# Shaping a nanobody against a tail assembly chaperone

## The starting interface

The starting design is a 116-residue nanobody directed at a tail assembly chaperone from Roseobacteraceae, whose sequence here may represent a single domain.

Target sequence: MDLNQLDMAEYAAAGAVLEVRHPATDEILMGDDKKPMTITLLGADSPAFKRAVQDIQAANQKRKNVSPAEQERNTVNALARATVGWSDNWTWDGQPFPYSPENCRRLYSERPWTRTQVDEFIADRANFFVKA

Starting nanobody: EVQLVESGGGLVQAGGSLRLFCAASGFDLSYYRMAWLRQAPGKRREWVALIIPSGRAFYADSVKDRFTISRDNAKNTVSLQMNSLKPEDTAIYFCARELFLTADLWGQGTQVTVSS

Predicted starting complex, target first:
């Protein structure tokens, strides 16, 4: 794999970085390495973002009536599709909790306060328009 | 059926106020990002306001401090209070369910006309 392709095409165009905060104190969460715990989200201009939007729109157009549980799952899936990674310092039950698409859906489902912060971050268009 | 229906549009004099309503059926709008957009004649549709599941609201700079988006979960409605209206606010206003900064469900729109 050419590191230059990885660095330039997707991460340089994609990344907006959220520093996750404690839900009760609003202080930035720190890992054991004393560095912020972060989530990286797709940038609005990236090819990966555009593909994710197209896929979700296609899936959504087939739905008619949805249950509350289905609505929650759709929200989790949409935010997970906007997520491309997180910092290496995440732990769950004392074990490393590395980024993966599955772990991302698990995090947003089982810790709703994390997806609330992600949703707010994405909703604030300034995080995506002014980063250049 | 899953749908959004806007209401409350009309003719109002500059400086006046108007409140738009959007009723959702077939889904619980509190789980979604819900937005108001508008389209003036000859212009592209532009984003106006957004309310997200947490209840926090976001606004385009052109309407900030004049418009307020709010949600009534019991009635499954979203509303847009528009104050200090200007002729340039004249447009068809659409309620939308939004995903990744783009709409996946739209209403038919309601006309707002602001006269001098």
């Amino acid at each position: 794999m050419d590191l230059n392709q990885l660095d330039m095409a997707e991460y340089a165009a994609a990344g907006a970085v959220l520093e996750v905060r404690h839900p009760a104190t609003d202080e930035i969460l720190m890992g054991d390495d004393k560095k912020p715990m972060t989530i990286t989200l797709l940038g609005a201009d990236s090819p990966a973002f555009k593909r994710a939007v197209q896929d979700i729109q296609a899936a959504n157009q087939k739905r008619k009536n949805v249950s509350p549980a289905e609505q929650e799952r759709n929200t989790v899936n949409a935010l997970a599709r906007a997520t491309v990674g997180w910092s290496d310092n995440w732990t769950w039950d004392g074990q490393p909790f590395p980024y993966s698409p599955e772990n991302c859906r698990r995090l947003y489902s089982e810790r709703p306060w994390t997806r609330t912060q992600v949703d707010e971050f994405i909703a604030d268009r300034a995080n995506f328009f002014v980063k250049a | 059926e899953v749908q959004l229906v806007e209401s409350g549009g009309g003719l109002v004099q500059a400086g006046g106020s108007l409140r738009l309503f959007c009723a959702a059926s077939g889904f619980d709008l509190s789980y979604y990002r819900m937005a108001w957009l508008r389209q003036a004649p000859g212009k592209r549709r532009e984003w106006v306001a957004l309310i997200i599941p947490s209840g926090r609201a976001f606004y385009a700079d052109s309407v900030k401090d004049r418009f307020t988006i709010s949600r009534d979960n019991a009635k499954n409605t979203v509303s847009l209070q528009m104050n200090s209206l200007k002729p340039e606010d004249t447009a068809i206003y659409f309620c939308a369910r939004e995903l990744f900064l783009t709409a996946d469900l739209w209403g038919q729109g309601t006309q707002v006309t602001v006269s001098s």

Residues are numbered sequentially along each chain, without an antibody numbering scheme. All structures and changes in binding described here come from computation, not experiment.

The nanobody sits against the target's helices using all three complementarity-determining regions (CDRs). In CDR1, Tyr31 and Tyr32 lie against target Gln71, and Arg33 forms a salt bridge with target Asp119. CDR2 covers the target's stretch from Asp119 to Asp124, with Arg56 pairing with Glu120. CDR3 places Leu99 and Phe100 on a nonpolar patch that includes target Phe49, Val53, Ile56 and Ala78.

Each candidate is made from, and compared with, the parent sequence, meaning the best design up to that point.

## CDR1 and the CDR2 face

The first candidate changes tyrosine 32 to phenylalanine and isoleucine 52 to leucine. Our model suggests that the pair enhances recognition of the target. In CDR1, Phe32 keeps its contact with target Gln71 and adds Val66, a natural partner for a nonpolar ring. In CDR2, Leu52 still lies on target Asp119 and Glu120 but also reaches Ala123. These gains may outweigh losses elsewhere, including a backbone hydrogen bond from binder Ala103 to target Gln57. Neither substitution can be credited alone, and both enter the parent sequence.

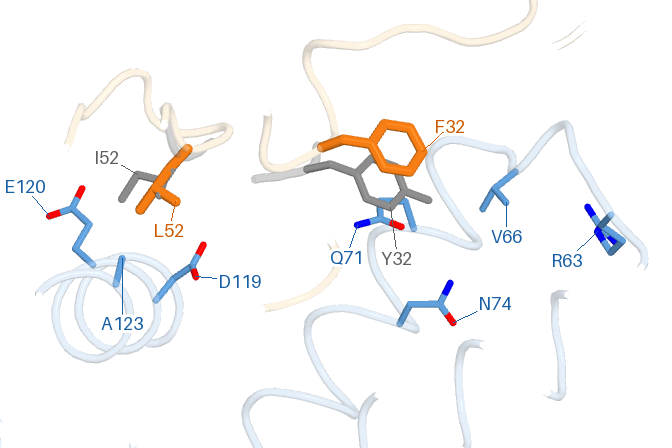
Tyrosine 32 to phenylalanine and isoleucine 52 to leucine near target Val66, Gln71, Asp119, Glu120 and Ala123, with old side chains gray, new ones orange and target residues blue. Dashes in these pictures mark polar contacts in a single prediction; some don't hold up in repeat predictions, and the text doesn't count them.

With leucine 52 changed to glycine, the predicted affinity falls sharply, and the model cannot place the binder reliably. Glycine has no side chain to cover target Asp119, Glu120 and Ala123, and it may also loosen CDR2. Leu52 stays.

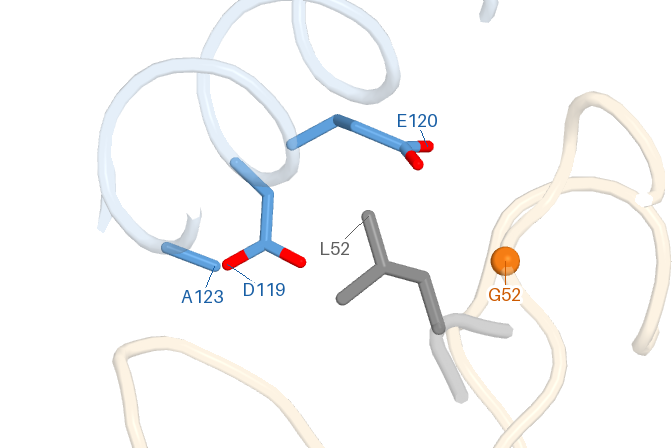
Leucine 52 to glycine beside target Asp119, Glu120 and Ala123.

When phenylalanine 58 is changed to tyrosine, binding is predicted to be greatly weakened, again without a dependable pose. Phe58, in CDR2, rests on target Glu120, Ala123 and Asp124. The added hydroxyl may be hard to accommodate there, although no reliable structure shows why. The parent keeps phenylalanine.

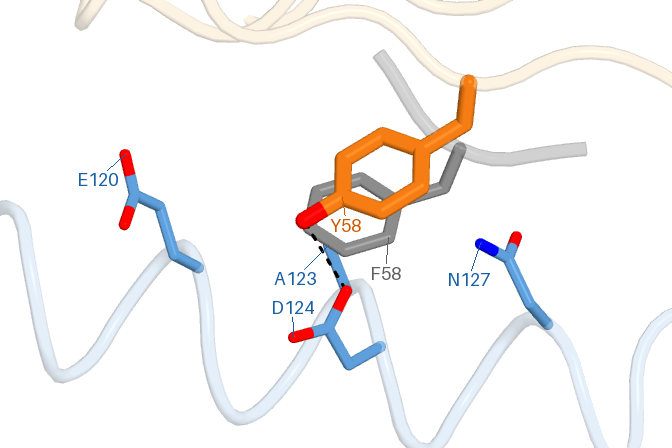
Phenylalanine 58 to tyrosine near target Glu120, Ala123, Asp124 and Asn127.

Our model suggests that changing serine 54 to asparagine has little effect on recognition. Both of these CDR2 side chains hydrogen-bond to target Glu120, so the amide appears to do the hydroxyl's job. Binder Leu50 regains a contact with target Ala123, without evident benefit, and serine is retained.

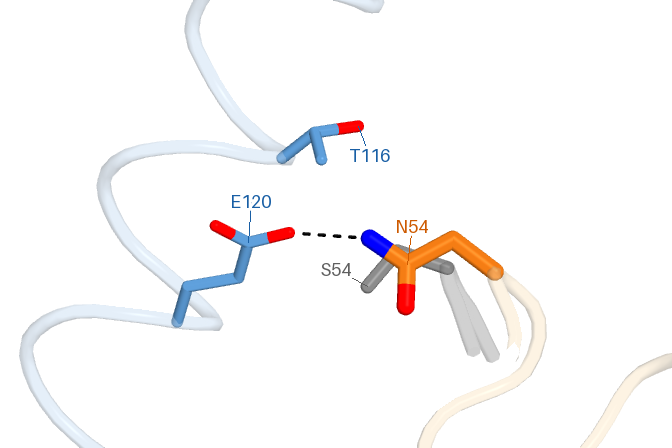
Serine 54 to asparagine beside target Thr116 and Glu120.

## The CDR1 and CDR3 contacts

With phenylalanine 32 changed to glutamate and leucine 99 to phenylalanine, the predicted affinity stays about where it was. Glu32 hydrogen-bonds to target Gln71 but gives up Val66. In CDR3, where Leu99 lay only against target Ile56, Phe99 spreads across Val53, Ile56, Gln57, Asn74 and Ala78. Meanwhile, binder Leu52 loses target Ala123 and Phe58 loses Glu120. Gains and losses may be cancelling, and the pair is not adopted.

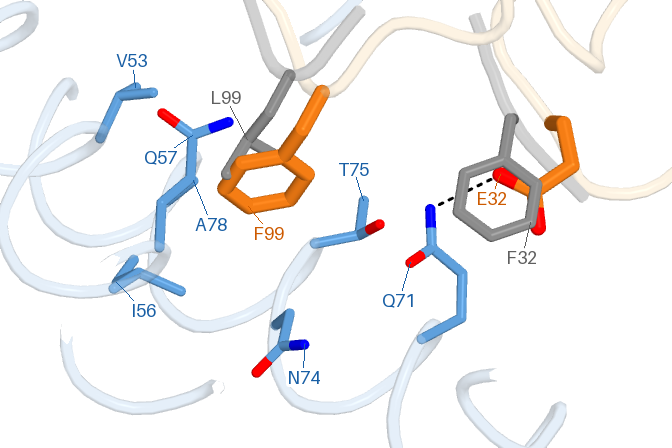
Leucine 99 to phenylalanine and phenylalanine 32 to glutamate, with target Val53, Ile56, Gln57, Gln71, Asn74 and Ala78.

## CDR2 and the surface around target Ala123

When leucine 52 is changed to methionine, modelled binding is much weaker and no convincing complex emerges. Methionine is also hydrophobic, but it is longer, unbranched and more flexible. The surface formed by target Asp119, Glu120 and Ala123 therefore seems to select for shape as well as nonpolar character. The parent is unchanged.

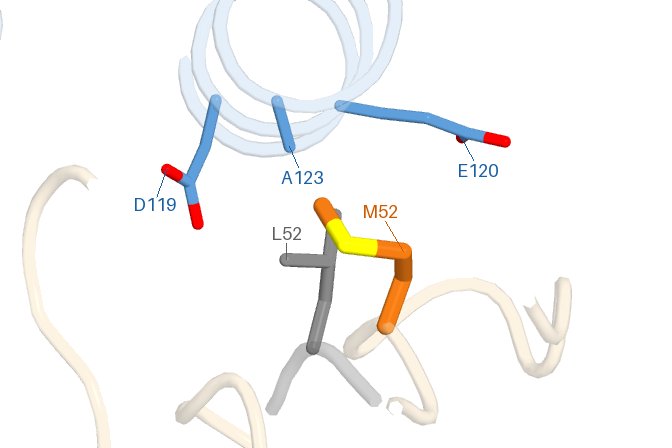
Leucine 52 to methionine next to target Asp119, Glu120 and Ala123.

Our model suggests that changing leucine 50 to phenylalanine severely hinders recognition, leaving the binder's placement uncertain. Leu50, in CDR2, only grazes target Ala123, so lost contact hardly explains the result. The larger ring may crowd neighboring side chains, and leucine remains.

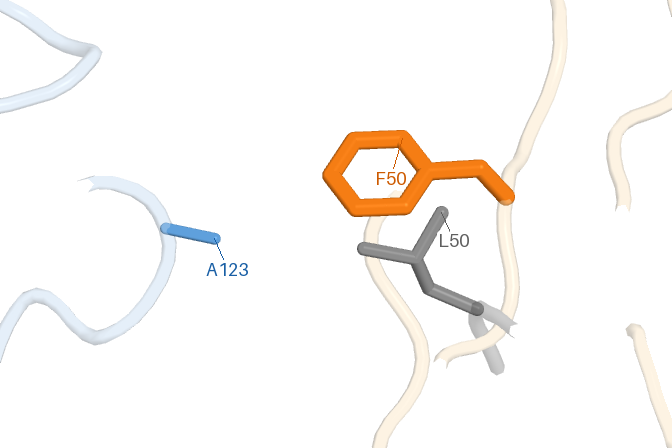
Leucine 50 to phenylalanine near target Ala123.

With phenylalanine 58 changed to alanine, the computed affinity drops steeply and the model settles on no trustworthy pose. A methyl group cannot span target Glu120, Ala123 and Asp124 as the ring does. Together with the tyrosine result, this suggests a closely fitted site, and Phe58 is kept.

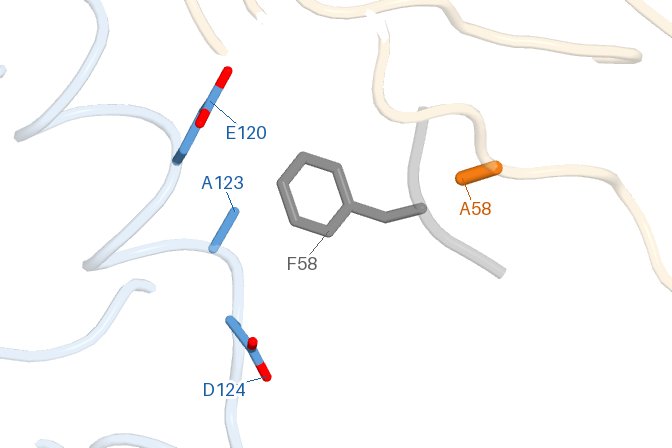
Phenylalanine 58 to alanine beside target Glu120, Ala123 and Asp124.

## CDR3, the helical patch and the Lys64 loop

When leucine 99 to phenylalanine is introduced into the parent sequence on its own, predicted binding is greatly improved. The ring again extends beyond target Ile56 to Val53, Gln57, Asn74 and Ala78, probably burying surface that leucine left open. Binder Arg97 also gains a hydrogen bond to the backbone of target Lys64. This candidate differs from the earlier double substitution only at position 32, so glutamate there appears to have cancelled the benefit. Phe99 is carried forward.

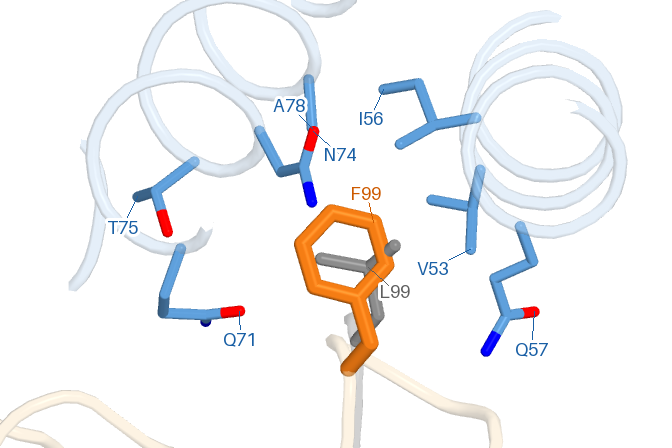
Leucine 99 to phenylalanine among target Val53, Ile56, Gln57, Asn74 and Ala78.

Our model suggests that changing leucine 105 to lysine hinders recognition. Leu105, in CDR3, leans on target Lys64, whereas Lys105 makes no lasting contact. The contacts of binder Val2 and Arg97 with Lys64 disappear too. Leucine can sit against a lysine's hydrocarbon stem, while a second positive charge plausibly repels it. Leu105 stays.

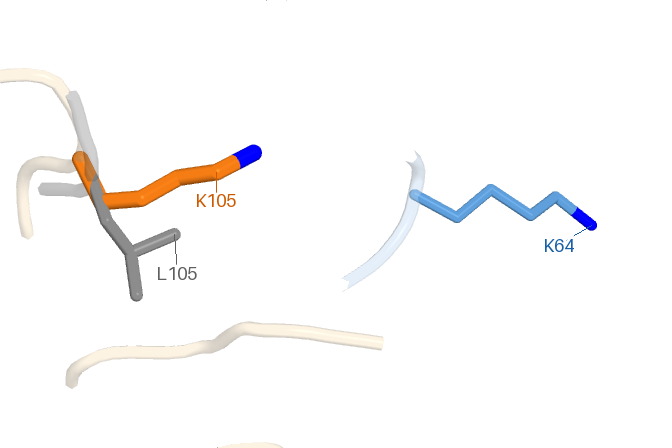
Leucine 105 to lysine beside target Lys64.

## Contacts across CDR1 and CDR2

With glycine 26 changed to glutamine and serine 54 to asparagine, the predicted affinity falls. Gly26, in CDR1, brushes target Asn65, but Gln26 finds no stable partner. Asn54 preserves the hydrogen bond to target Glu120 while its packing shifts to Thr116, and binder Tyr31 loses a backbone hydrogen bond to target Gln71. Since Asn54 was neutral in an earlier parent, Gln26 is the likelier cause, though it is not tested alone. Neither is kept.

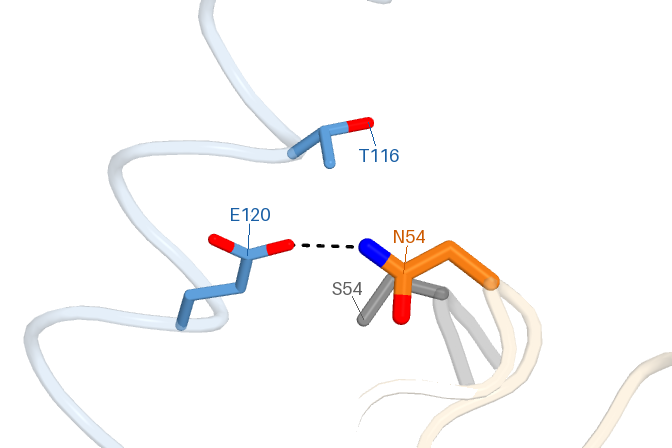
Serine 54 to asparagine with target Thr116 and Glu120.

When phenylalanine 58 is changed to histidine, binding is expected to be far weaker. The binder adopts a different pose, in which His58 merely skims target Phe129 instead of lying on Ala123 and Asp124. With tyrosine, alanine and histidine all faring poorly, the site seems to need a full-sized ring without polar groups. The parent retains Phe58.

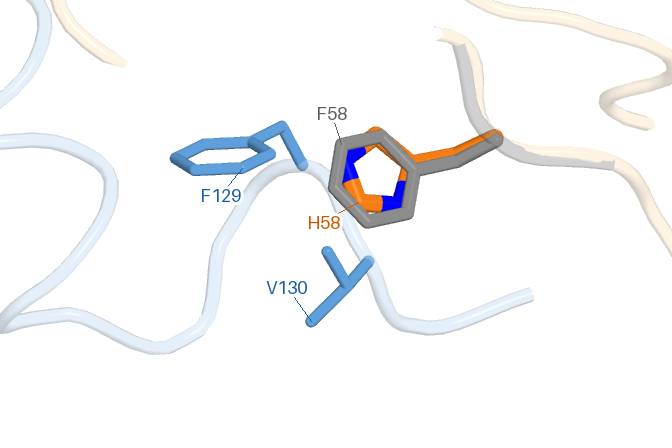
Phenylalanine 58 to histidine near target Phe129 and Val130, with the parent binder superimposed on the candidate's pose.

Our model suggests that changing glycine 26 to asparagine and phenylalanine 32 to threonine impairs recognition. Asn26 loses glycine's light touch on target Asn65, and the small Thr32 leaves Val66 and scarcely reaches Gln71. Reduced packing at position 32 or the loss of glycine's backbone freedom could be responsible. The effects cannot be separated, and the pair is set aside.

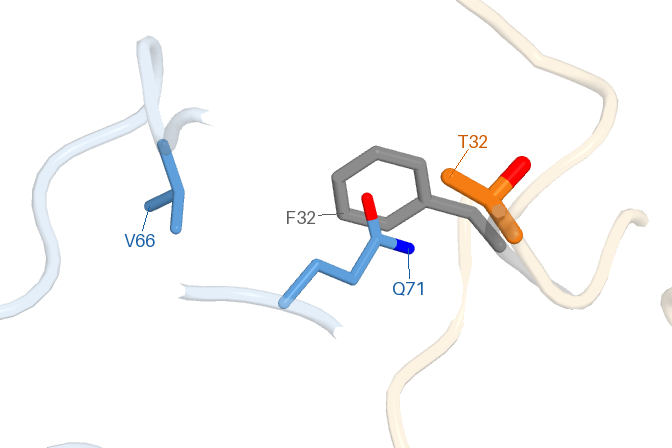
Phenylalanine 32 to threonine beside target Val66 and Gln71.

With leucine 52 changed to phenylalanine, the modelled affinity falls a long way, although the ring still touches target Asp119, Glu120 and Ala123. In CDR3, Phe99 loses target Ala78, Phe100 gains Ile122, and Thr102 gains a hydrogen bond to Gln57. The bond from binder Tyr31 to target Gln71 is lost. The bulkier ring may shift the binder, but these mixed changes do not account for so large an effect. Leu52 is retained.

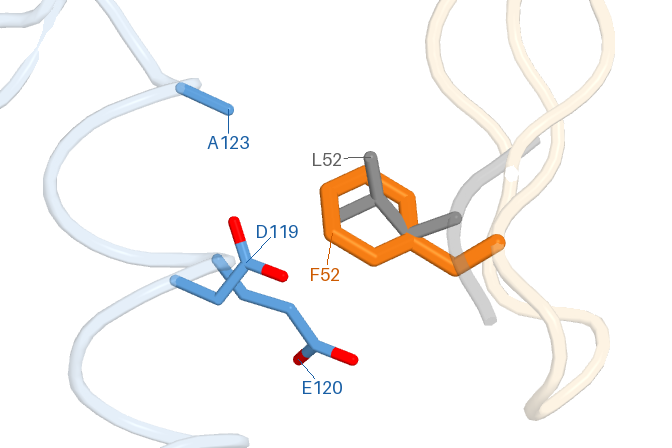
Leucine 52 to phenylalanine against target Asp119, Glu120 and Ala123.

## Side chains of CDR3

When arginine 97 is changed to glutamate, predicted binding is greatly weakened. Glu97 forms a salt bridge with target Arg63 but gives up arginine's hydrogen bond to the Lys64 backbone. Again, binder Tyr31 loses its bond to target Gln71 and Thr102 gains one to Gln57. A charge pair on a loop may be a poor exchange for a hold on the backbone, and Arg97 remains.

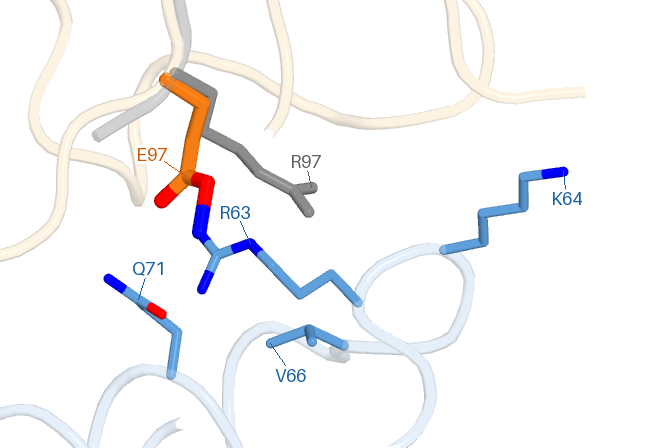
Arginine 97 to glutamate near target Arg63, Lys64, Val66 and Gln71.

Our model suggests that changing phenylalanine 100 to tyrosine enhances recognition. The ring stays against target Phe49, Val53, Ala78 and Leu79, and the side chain now also reaches and hydrogen-bonds to Asp119. The added hydroxyl thus appears to find a partner at no cost in packing. The same exchange of bonds at Tyr31 and Thr102 recurs, but it also accompanies much poorer candidates and is unlikely to explain the gain. Tyr100 is adopted.

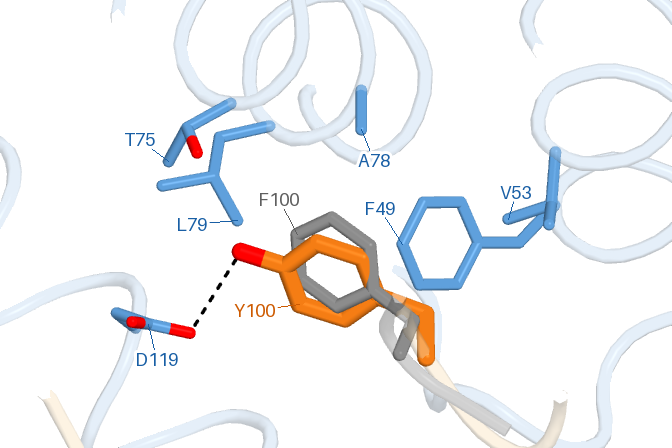
Phenylalanine 100 to tyrosine among target Phe49, Val53, Ala78, Leu79 and Asp119.

## What the target asks of a binder

The best design overall carries Phe32, Leu52, Phe99 and Tyr100. Its interface is modelled with confidence, and it is predicted to bind far better than the starting nanobody.

Final nanobody: EVQLVESGGGLVQAGGSLRLFCAASGFDLSYFRMAWLRQAPGKRREWVALILPSGRAFYADSVKDRFTISRDNAKNTVSLQMNSLKPEDTAIYFCAREFYLTADLWGQGTQVTVSS

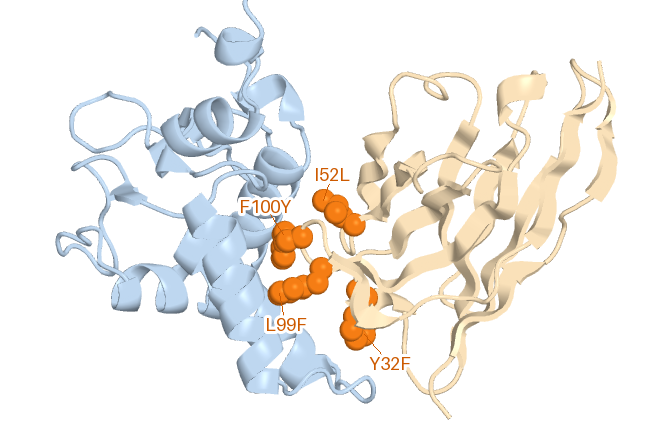
The whole final complex, with the target pale blue, the binder pale orange and the side chains that differ from the start as orange spheres.

The predictions favor aromatic CDR3 side chains on the target's helical patch: phenylalanine at binder position 99 to cover Val53, Ile56 and Ala78, and tyrosine at 100 to lie on Phe49 and Leu79 while bonding to Asp119.

Around target Ala123, they favor a close nonpolar fit from binder Leu52 and Phe58. Binder Arg33 and Arg56 pair with target Asp119 and Glu120, though neither is varied here, and serine or asparagine at binder position 54 can bond to Glu120. Along the target's loop, the preferred arrangement is binder Phe32 against Val66, Arg97 bonded to the Lys64 backbone, and Leu105 against Lys64.

The predictions argue against glycine, methionine or phenylalanine at binder position 52, a smaller or more polar side chain at 58, and added bulk at 50. They also disfavor glutamate at 32 or 97, lysine at 105 and, less certainly, replacing Gly26. On this target, a new polar contact appears to help when it preserves the packing and backbone bonds that the side chain already provides.